# Designing an antibody against a fibronectin type III domain

The target is a fibronectin type III domain protein from Archangiaceae: MDNLGPTVAITSPANGSSVFLSTAIQATAADNNAVTQVVFYDGATVIGTDTSAPYSLNWSTLFVSKGQHTLTARATDSAGNVTTSAPVVVTVH

The starting antibody Fv, numbered sequentially along each chain: VH: EVQLVESGGGLIQPGGSLRLSCAASGLTISKNVMHWVRQAPGKGLEWVSVLLHNGNTYYADSVKGRFTISRNNSKNTLYLQMNSLRAEDTAIYYCARDLNTDSVSWGQGTLVTVSS VL: DIQMTQSPSSVSASVGDRVTITCRASQGIDNYLAWYQQKPGKAPQLLIYAASNLQSGVPPRFSGSGSGTDFTLTITSLQPEDFASYYCQQYEQPPPLTFGGGTKVEIK

Co-folded model of the target and the binder:
């Protein structure tokens, strides 16, 4: 039996948007084996982890470089399967 | 409604220690970047410390080595451990959510007085 | 660290007056400047971010301008609830997030 990994997507902020201050990053994740965590990334850097829905993080842009940042969310299910979301590119001002 | 409530302030002698608490409701401390900001009586605002989601901490030079910011996620509470207190640490201490456009949340503050 | 020099330290004004408060940064901070209002016994509240953007719920009589090193907060028709202290804060180079020394707006 093939166990598919969870589904995961960043729902906010929108791809291509601008952020000026700290902003909420929101994600949805689902699986046939319970989702145990969602980890948020800026590029390769972990910026936070959420273990229960709704999956969100209030991301501080005050401590990151200005310009383009690529956000992803990585969901893990109870079987240990991992899925990475489509990237969301934002511009930090 | 977001509420941040500071406690643990009081009168202490120089060289003493206090731990401030900031209990949160309506927001999850671990999902936010949290700051301590202080204000000496009749004076302006001074940034003290920040705790990031990943556990990284930063401090103003005036408190570095003496103050420690931390949190307890199960209690949804932010802390400031203040050691080797000096008269110049006398201030109202506010906890605050990081600056953002959706909501800006500060507590009401707790007064720390350091005097002999 | 970036120093923020705020002036004046106080101003006496009447209801209906125009009040102008300035902040100067010790080095360029682009538009990474916020303005706060603090009423006696209360925590500060955000008025303006990115030098000129009004926070939600802030009356349009408040405006901000400037970039680089020189910034201005203007209240175009002072109201009784505007008697308070005002602070600028740079957020171009945290840490530290540096505040101006404050301006107390008092009733004449």
């Amino acid at each position: 039996m093939d166990n598919l990994g969870p589904t995961v997507a960043i729902t906010s902020p929108a791809n291509g948007s601008s952020v000026f201050l700290s902003t909420a990053i929101q994600a949805t994740a689902a699986d046939n084996n319970a989702v145990t965590q969602v980890v948020f990334y800026d590029g390769a850097t972990v910026i936070g982890t959420d273990t229960s829905a709704p999956y969100s993080l209030n991301w501080s842009t005050l401590f990151v470089s200005k310009g383009q940042h690529t956000l992803t969310a990585r969901a893990t299910d109870s079987a240990g399967n991992v899925t990475t979301s489509a990237p969301v590119v934002v511009t930090v001002h | 409604e977001v509420q941040l409530v500071e406690s643990g302030g009081g009168l202490i002698q120089p060289g003493g220690s206090l731990r401030l608490s900031c209990a949160a409701s309506g927001l999850t401390i671990s999902k936010n970047v949290m700051h301590w900001v202080r204000q000496a009586p009749g004076k302006g605002l001074e940034w003290v410390s920040v705790l990031l989601h990943n556990g990284n901490t930063y401090y103003a030079d005036s408190v570095k080595g003496r103050f420690t910011i931390s949190r307890n996620n199960s209690k949804n509470t932010l802390y400031l451990q203040m050691n080797s207190l000096r008269a110049e640490d006398t201030a109202i201490y506010y906890c605050a959510r990081d600056l953002n456009t959706d909501s800006v949340s500060w507590g009401q503050g707790t007064l720390v007085t350091v005097s002999s | 660290d970036i120093q923020m020099t705020q002036s004046p330290s106080s101003v006496s004004a009447s209801v209906g007056d125009r009040v102008t408060i300035t902040c100067r940064a010790s080095q360029g901070i682009d538009n990474y400047l916020a303005w706060y209002q603090q009423k006696p016994g209360k925590a500060p509240q955000l008025l303006i971010y990115a030098a000129s953007n009004l926070q939600s719920g802030v009356p349009p009589r408040f405006s901000g301008s400037g970039s680089g090193t020189d910034f201005t907060l203007t209240i175009t028709s002072l109201q009784p609830e505007d008697f308070a202290s005002y602070y600028c804060q740079q957020y171009e180079q945290p840490p530290p997030l540096t505040f101006g020394g404050g301006t107390k707006v008092e009733i004449k």

All structures and binding effects here are computed predictions, not experimental findings.

Candidate 1. Carrying heavy-chain p.Asp98Thr in CDR-H3, the binder is predicted to bind like the starting design. Aspartate hydrogen bonds to target Ser22 and Ser60, while threonine only grazes Ser60 and Leu62. Those bonds seem dispensable, but Asp98 stays.

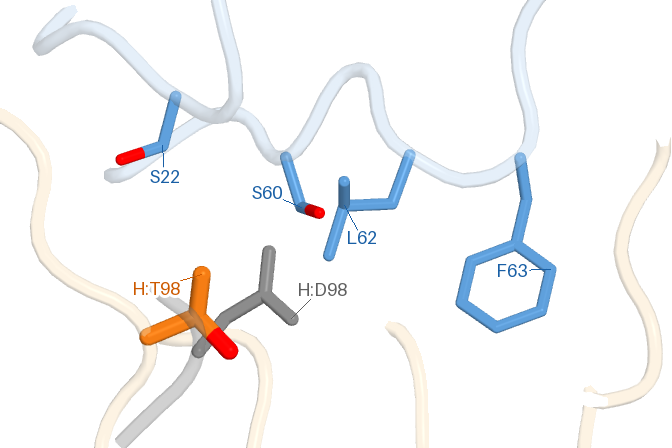
Heavy-chain p.Asp98Thr near target Ser22, Ser60 and Leu62, with the old side chain gray, the new one orange and target residues blue. The close-ups each come from a single predicted structure, whose polar contacts are dashed; the text follows the consensus of the predictions, so the two can differ.

Candidate 2. Think of heavy-chain p.His53Pro in CDR-H2 as neutral for predicted binding. Histidine hydrogen bonds to the backbone of target Ile47 and Asn58 and rests against Leu57 and Trp59. Proline keeps only the Leu57 contact, suggesting that histidine offers little net benefit. The starting design remains.

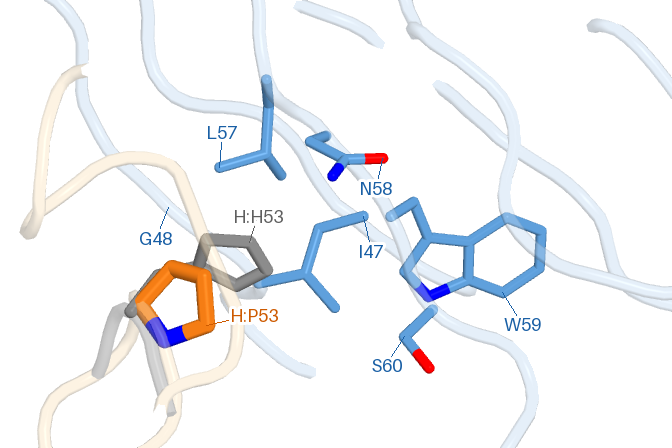
Heavy-chain p.His53Pro beside target Ile47, Leu57, Asn58 and Trp59.

Candidate 3. Introduce heavy-chain p.His53Thr and you get a predicted improvement in binding. Of histidine's contacts, threonine retains just the hydrogen bond to the backbone of target Ile47. Heavy-chain Asn54 gains a backbone-to-backbone bond with Ile47 and heavy-chain Lys31 meets target Leu57, although heavy-chain Asp98 loses its bond to Ser22. A small polar residue may let CDR-H2 settle against this strand. This becomes the best design so far.

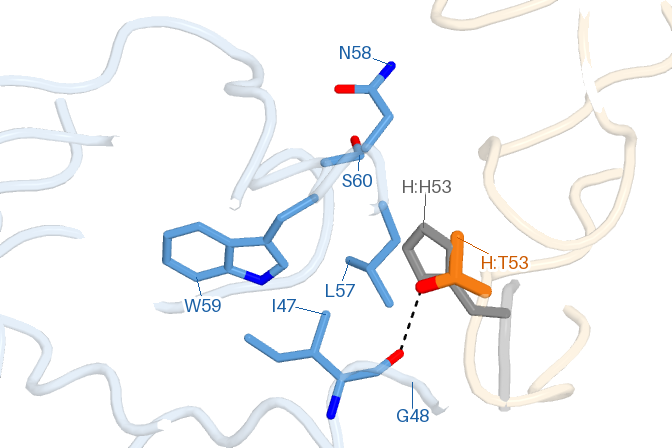
Heavy-chain p.His53Thr beside target Ile47, Leu57 and Asn58.

Candidate 4. Our model suggests that heavy-chain p.Val33Ile in CDR-H1 hinders recognition of the target. Valine sits against target Ser60, and the larger isoleucine also reaches Asn58 and Trp59. The added bulk probably crowds the strand, and the mutation is dropped.

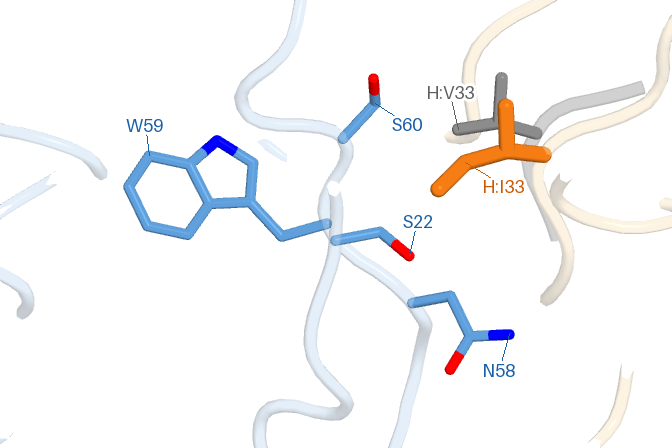
Heavy-chain p.Val33Ile with target Asn58, Trp59 and Ser60.

Candidate 5. For heavy-chain p.Asp98Asn, the predicted effect on binding is unfavorable. In the best design so far, aspartate hydrogen bonds to target Asn58, whereas asparagine merely lies against it. Threonine was tolerated in the starting design without hydrogen bonding, so the lost bond may not be the whole explanation. Asp98 stays.

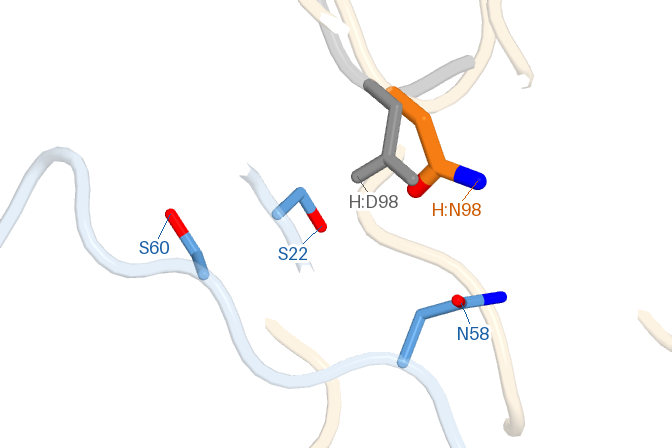
Heavy-chain p.Asp98Asn with target Ser22, Asn58 and Ser60.

Candidate 6. With heavy-chain p.Tyr58Leu in CDR-H2, the binder is expected to match the best design so far. Both side chains touch target Phe63, and heavy-chain His35 now joins them there. A nonpolar surface seems sufficient without an aromatic ring, but the mutation is not kept.

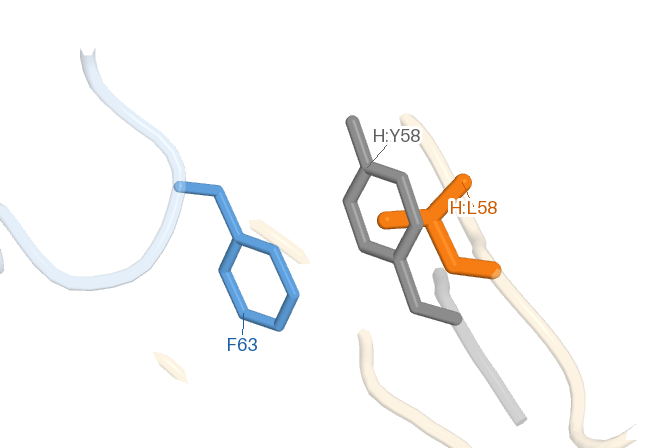
Heavy-chain p.Tyr58Leu against target Phe63.

Candidate 7. Consider heavy-chain p.Val33Ala a predicted upgrade to binding. Alanine only brushes target Ser60, where valine made fuller contact, and heavy-chain framework Trp47 now reaches target Phe63. Together with the isoleucine result, this suggests that less bulk lets the surfaces fit better. Ala33 joins Thr53 in the best design so far.

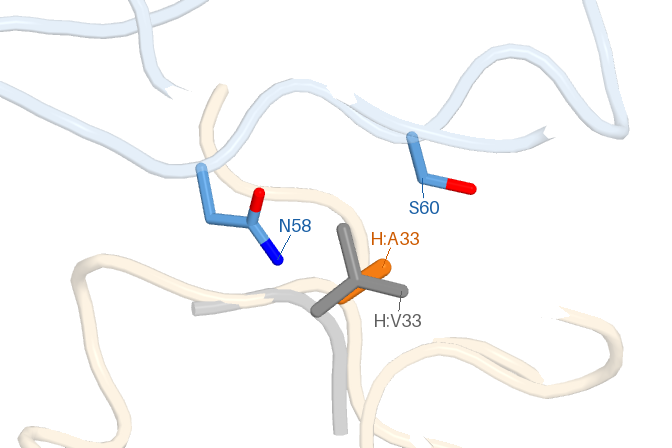
Heavy-chain p.Val33Ala near target Asn58 and Ser60.

Candidate 8. Introduce heavy-chain p.Ser103Asn in CDR-H3 and the prediction is no real shift in binding. A glancing contact with target Ser22 gives way to an equally faint one with Asn58. The position looks peripheral, and Ser103 stays.

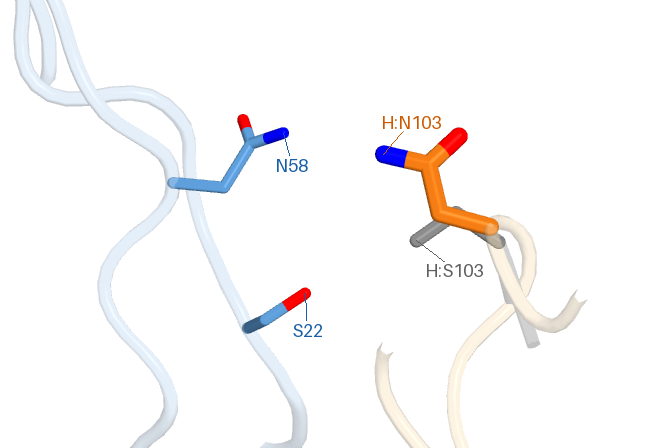
Heavy-chain p.Ser103Asn near target Ser22 and Asn58.

Candidate 9. The model suggests that heavy-chain p.Leu52Tyr in CDR-H2 weakens recognition. Leucine lies against target Phe63, but tyrosine contacts Ser60 instead. Giving up a hydrophobic partner for a small polar one is the likely cost, and Leu52 is retained.

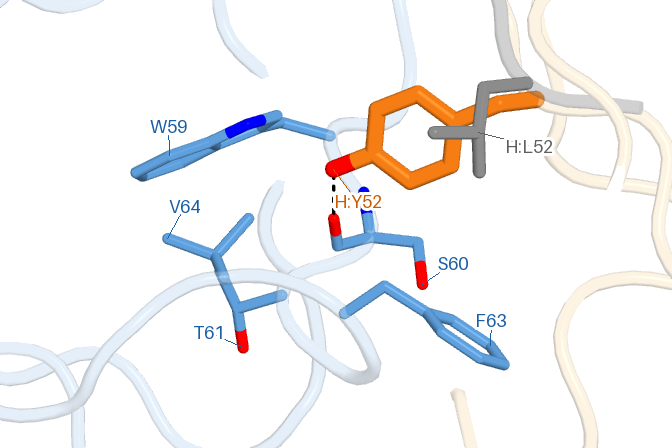
Heavy-chain p.Leu52Tyr with target Ser60 and Phe63.

Candidate 10. The computed effect of heavy-chain p.Thr53Tyr on binding is strongly unfavorable. Tyrosine spreads across target Ile47, Leu57, Trp59 and Ser60, and bonds to the backbone of Ser60 instead of Ile47. Heavy-chain Asn54 loses its hold on target Val46 and Ile47, and heavy-chain Trp47 leaves Phe63. The large ring probably pushes the loop off the strand. Thr53 stays.

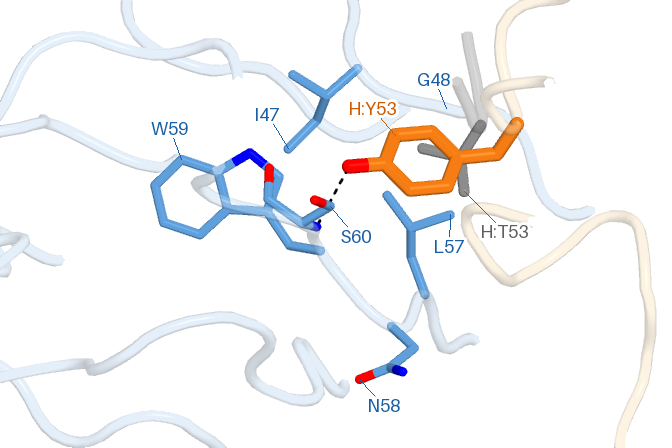
Heavy-chain p.Thr53Tyr among target Ile47, Leu57, Trp59 and Ser60.

Candidate 11. Carrying heavy-chain p.Asp98Ser, the binder is predicted to bind like the best design so far. The hydrogen bond to target Asn58 disappears, leaving a light touch on Ser22. Neither that bond nor the charge appears essential, so the contacts leave asparagine's penalty unexplained. Asp98 remains.

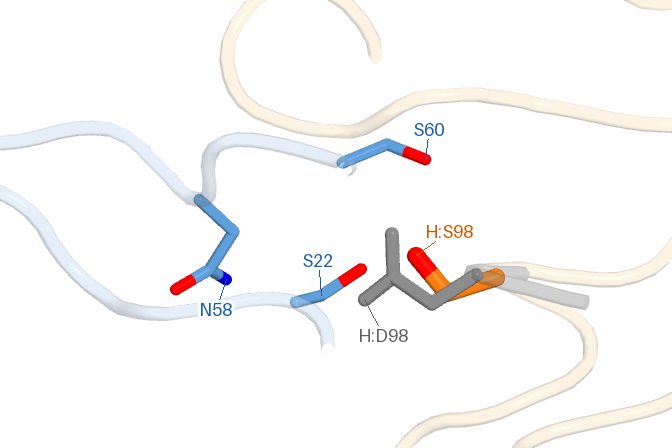
Heavy-chain p.Asp98Ser with target Ser22 and Asn58.

Candidate 12. Think of light-chain p.Asn53Trp in CDR-L2 as neutral for modelled binding. Asparagine skims target Phe20, and tryptophan finds no lasting partner despite its size. Heavy-chain Trp47 and Asn100 also lose contact with target Phe63 and Leu62, respectively, at no evident cost. The mutation is set aside.

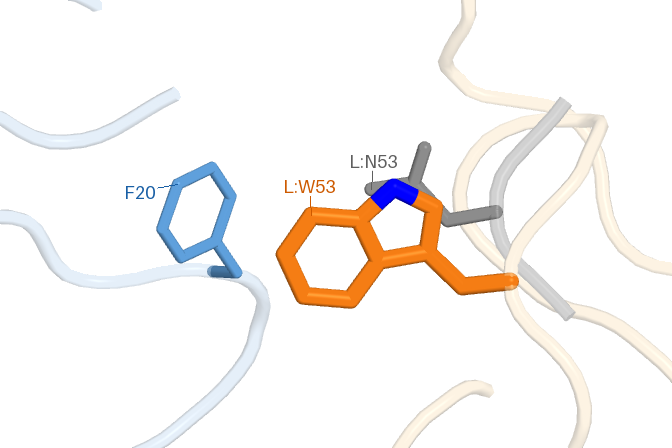
Light-chain p.Asn53Trp near target Phe20.

Candidate 13. Make light-chain p.Tyr49Phe in the framework and you get essentially unchanged predicted binding. Either ring rests on target Phe20 and Leu21, so the hydroxyl seems to add little at this hydrophobic patch. Tyr49 stays.

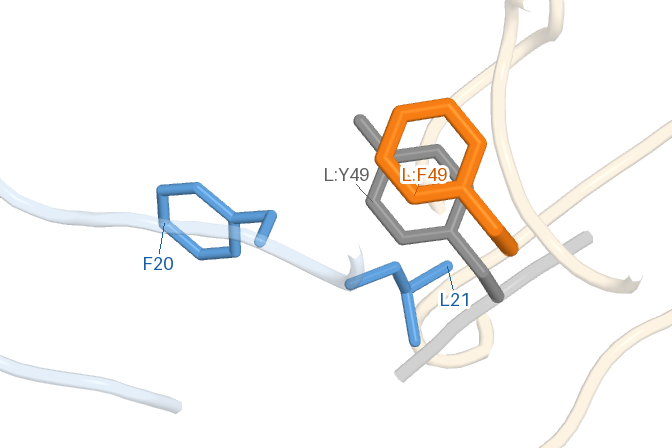
Light-chain p.Tyr49Phe against target Phe20 and Leu21.

Candidate 14. Our model suggests that heavy-chain p.Asn32His in CDR-H1 has little effect on recognition. A hydrogen bond to target Asn58 becomes simple packing, and heavy-chain Trp47 and Asn100 again lose their contacts. This bond, too, looks replaceable, though the mutation is not adopted.

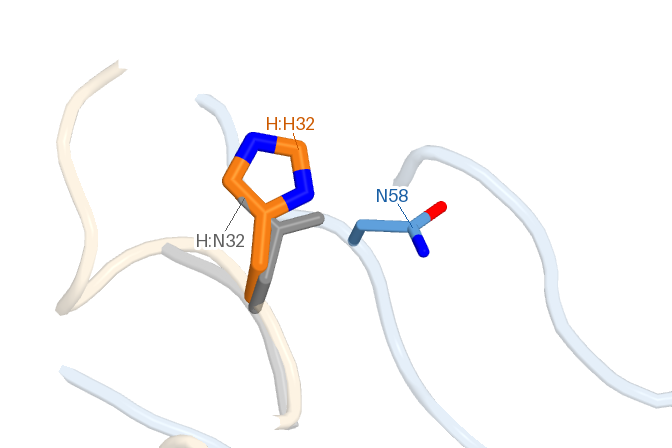
Heavy-chain p.Asn32His beside target Asn58.

Candidate 15. For light-chain p.Tyr32Glu in CDR-L1, the expected effect on binding is negligible. Tyrosine lies against target Lys66 and His93. Glutamate instead forms a salt bridge with Lys66, as does light-chain Asp30. The charge pairs may only offset the lost packing and the cost of shedding water. Tyr32 stays.

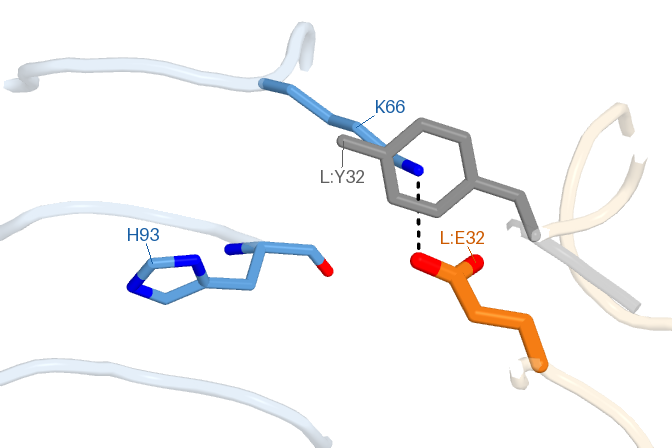
Light-chain p.Tyr32Glu with target Lys66 and His93.

Candidate 16. With light-chain p.Pro94Leu in CDR-L3, the binder is predicted to equal the best design so far. Proline contacts target Phe63, while leucine just grazes Leu62. Other residues around Phe63 may cushion the loss. Pro94 is retained.

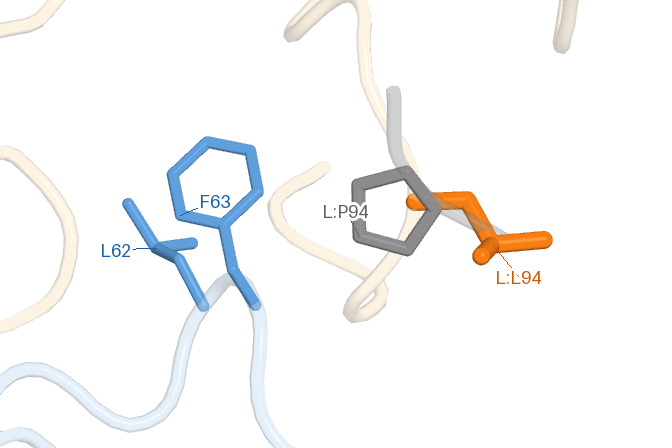
Light-chain p.Pro94Leu near target Leu62 and Phe63.

Candidate 17. Think of heavy-chain p.Leu99Thr in CDR-H3 as an upgrade to predicted binding. Leucine hardly reaches target Leu62, whereas threonine makes a backbone-to-backbone hydrogen bond with Ser22, a contact leucine had in the starting design. Heavy-chain Asp98 and Asn100 settle against Ser22, with Asn100 leaving Leu62, and light-chain Ala50 meets target Phe20. The smaller, branched residue may help the loop align with the strand. Thr99 enters the best design so far.

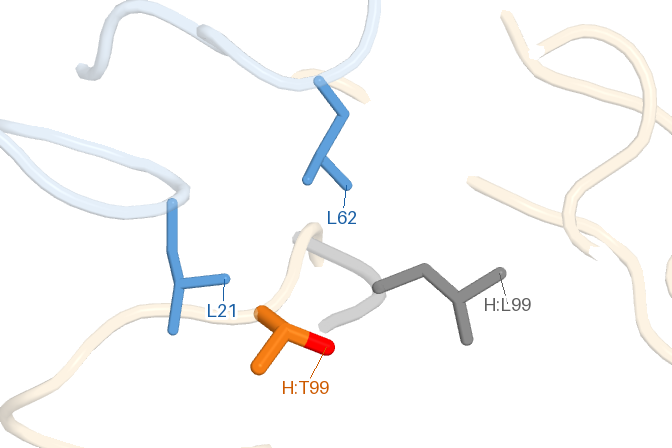
Heavy-chain p.Leu99Thr near target Leu21 and Leu62.

Candidate 18. Introduce light-chain p.Tyr32Ser and you get no appreciable shift in computed binding. Serine replaces tyrosine's packing on target Lys66 and His93 with a hydrogen bond to Lys66, while light-chain Tyr91 loses its backbone bond to that lysine. As with glutamate, the exchange appears even, and Tyr32 stays.

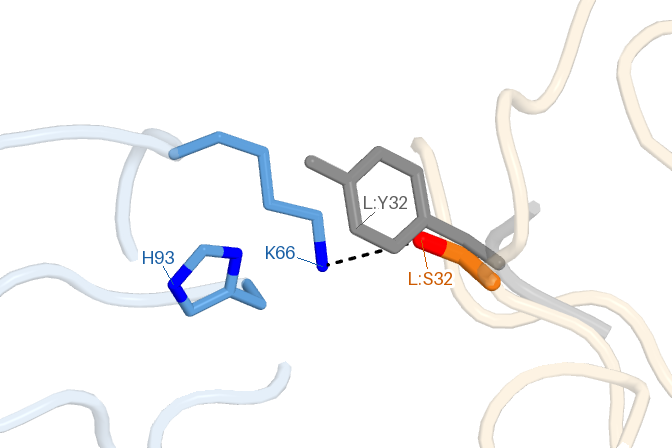
Light-chain p.Tyr32Ser with target Lys66 and His93.

The best design overall carries heavy-chain p.Val33Ala, p.His53Thr and p.Leu99Thr. It is predicted to bind far better than the starting design, with a confidently modelled interface.

Its sequence is: VH: EVQLVESGGGLIQPGGSLRLSCAASGLTISKNAMHWVRQAPGKGLEWVSVLLTNGNTYYADSVKGRFTISRNNSKNTLYLQMNSLRAEDTAIYYCARDTNTDSVSWGQGTLVTVSS VL: DIQMTQSPSSVSASVGDRVTITCRASQGIDNYLAWYQQKPGKAPQLLIYAASNLQSGVPPRFSGSGSGTDFTLTITSLQPEDFASYYCQQYEQPPPLTFGGGTKVEIK

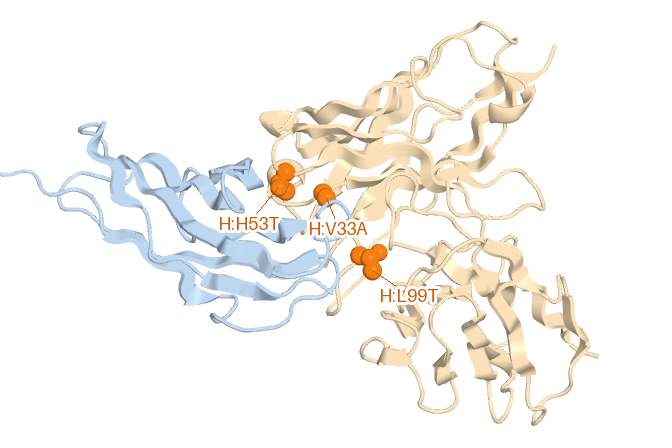
The final complex, with the target pale blue, the binder pale orange and the side chains that differ from the start as orange spheres.

For this target, the predictions favor compact residues facing the strands: alanine at heavy-chain 33 near target Ser60, and threonine at heavy-chain 53 and 99, accompanying backbone hydrogen bonds to target Ile47 and Ser22. Heavy-chain Lys31 also holds a salt bridge with target Asp50, though it was never varied.

On the target's hydrophobic loops, the models favor nonpolar cover. Heavy-chain Leu52 and its neighbors surround Phe63 along with CDR-L3, an aromatic ring at light-chain 49 covers Phe20 and Leu21, and light-chain Tyr91 meets Leu21 and Leu62. Light-chain 32 accepts aromatic, acidic or small polar side chains, with no predicted gain from salt bridges to target Lys66.

The predictions disfavor isoleucine at heavy-chain 33, asparagine at heavy-chain 98, and tyrosine at heavy-chain 52 or, above all, 53. Along these strands, close fit appears to matter more than a side chain that touches many residues.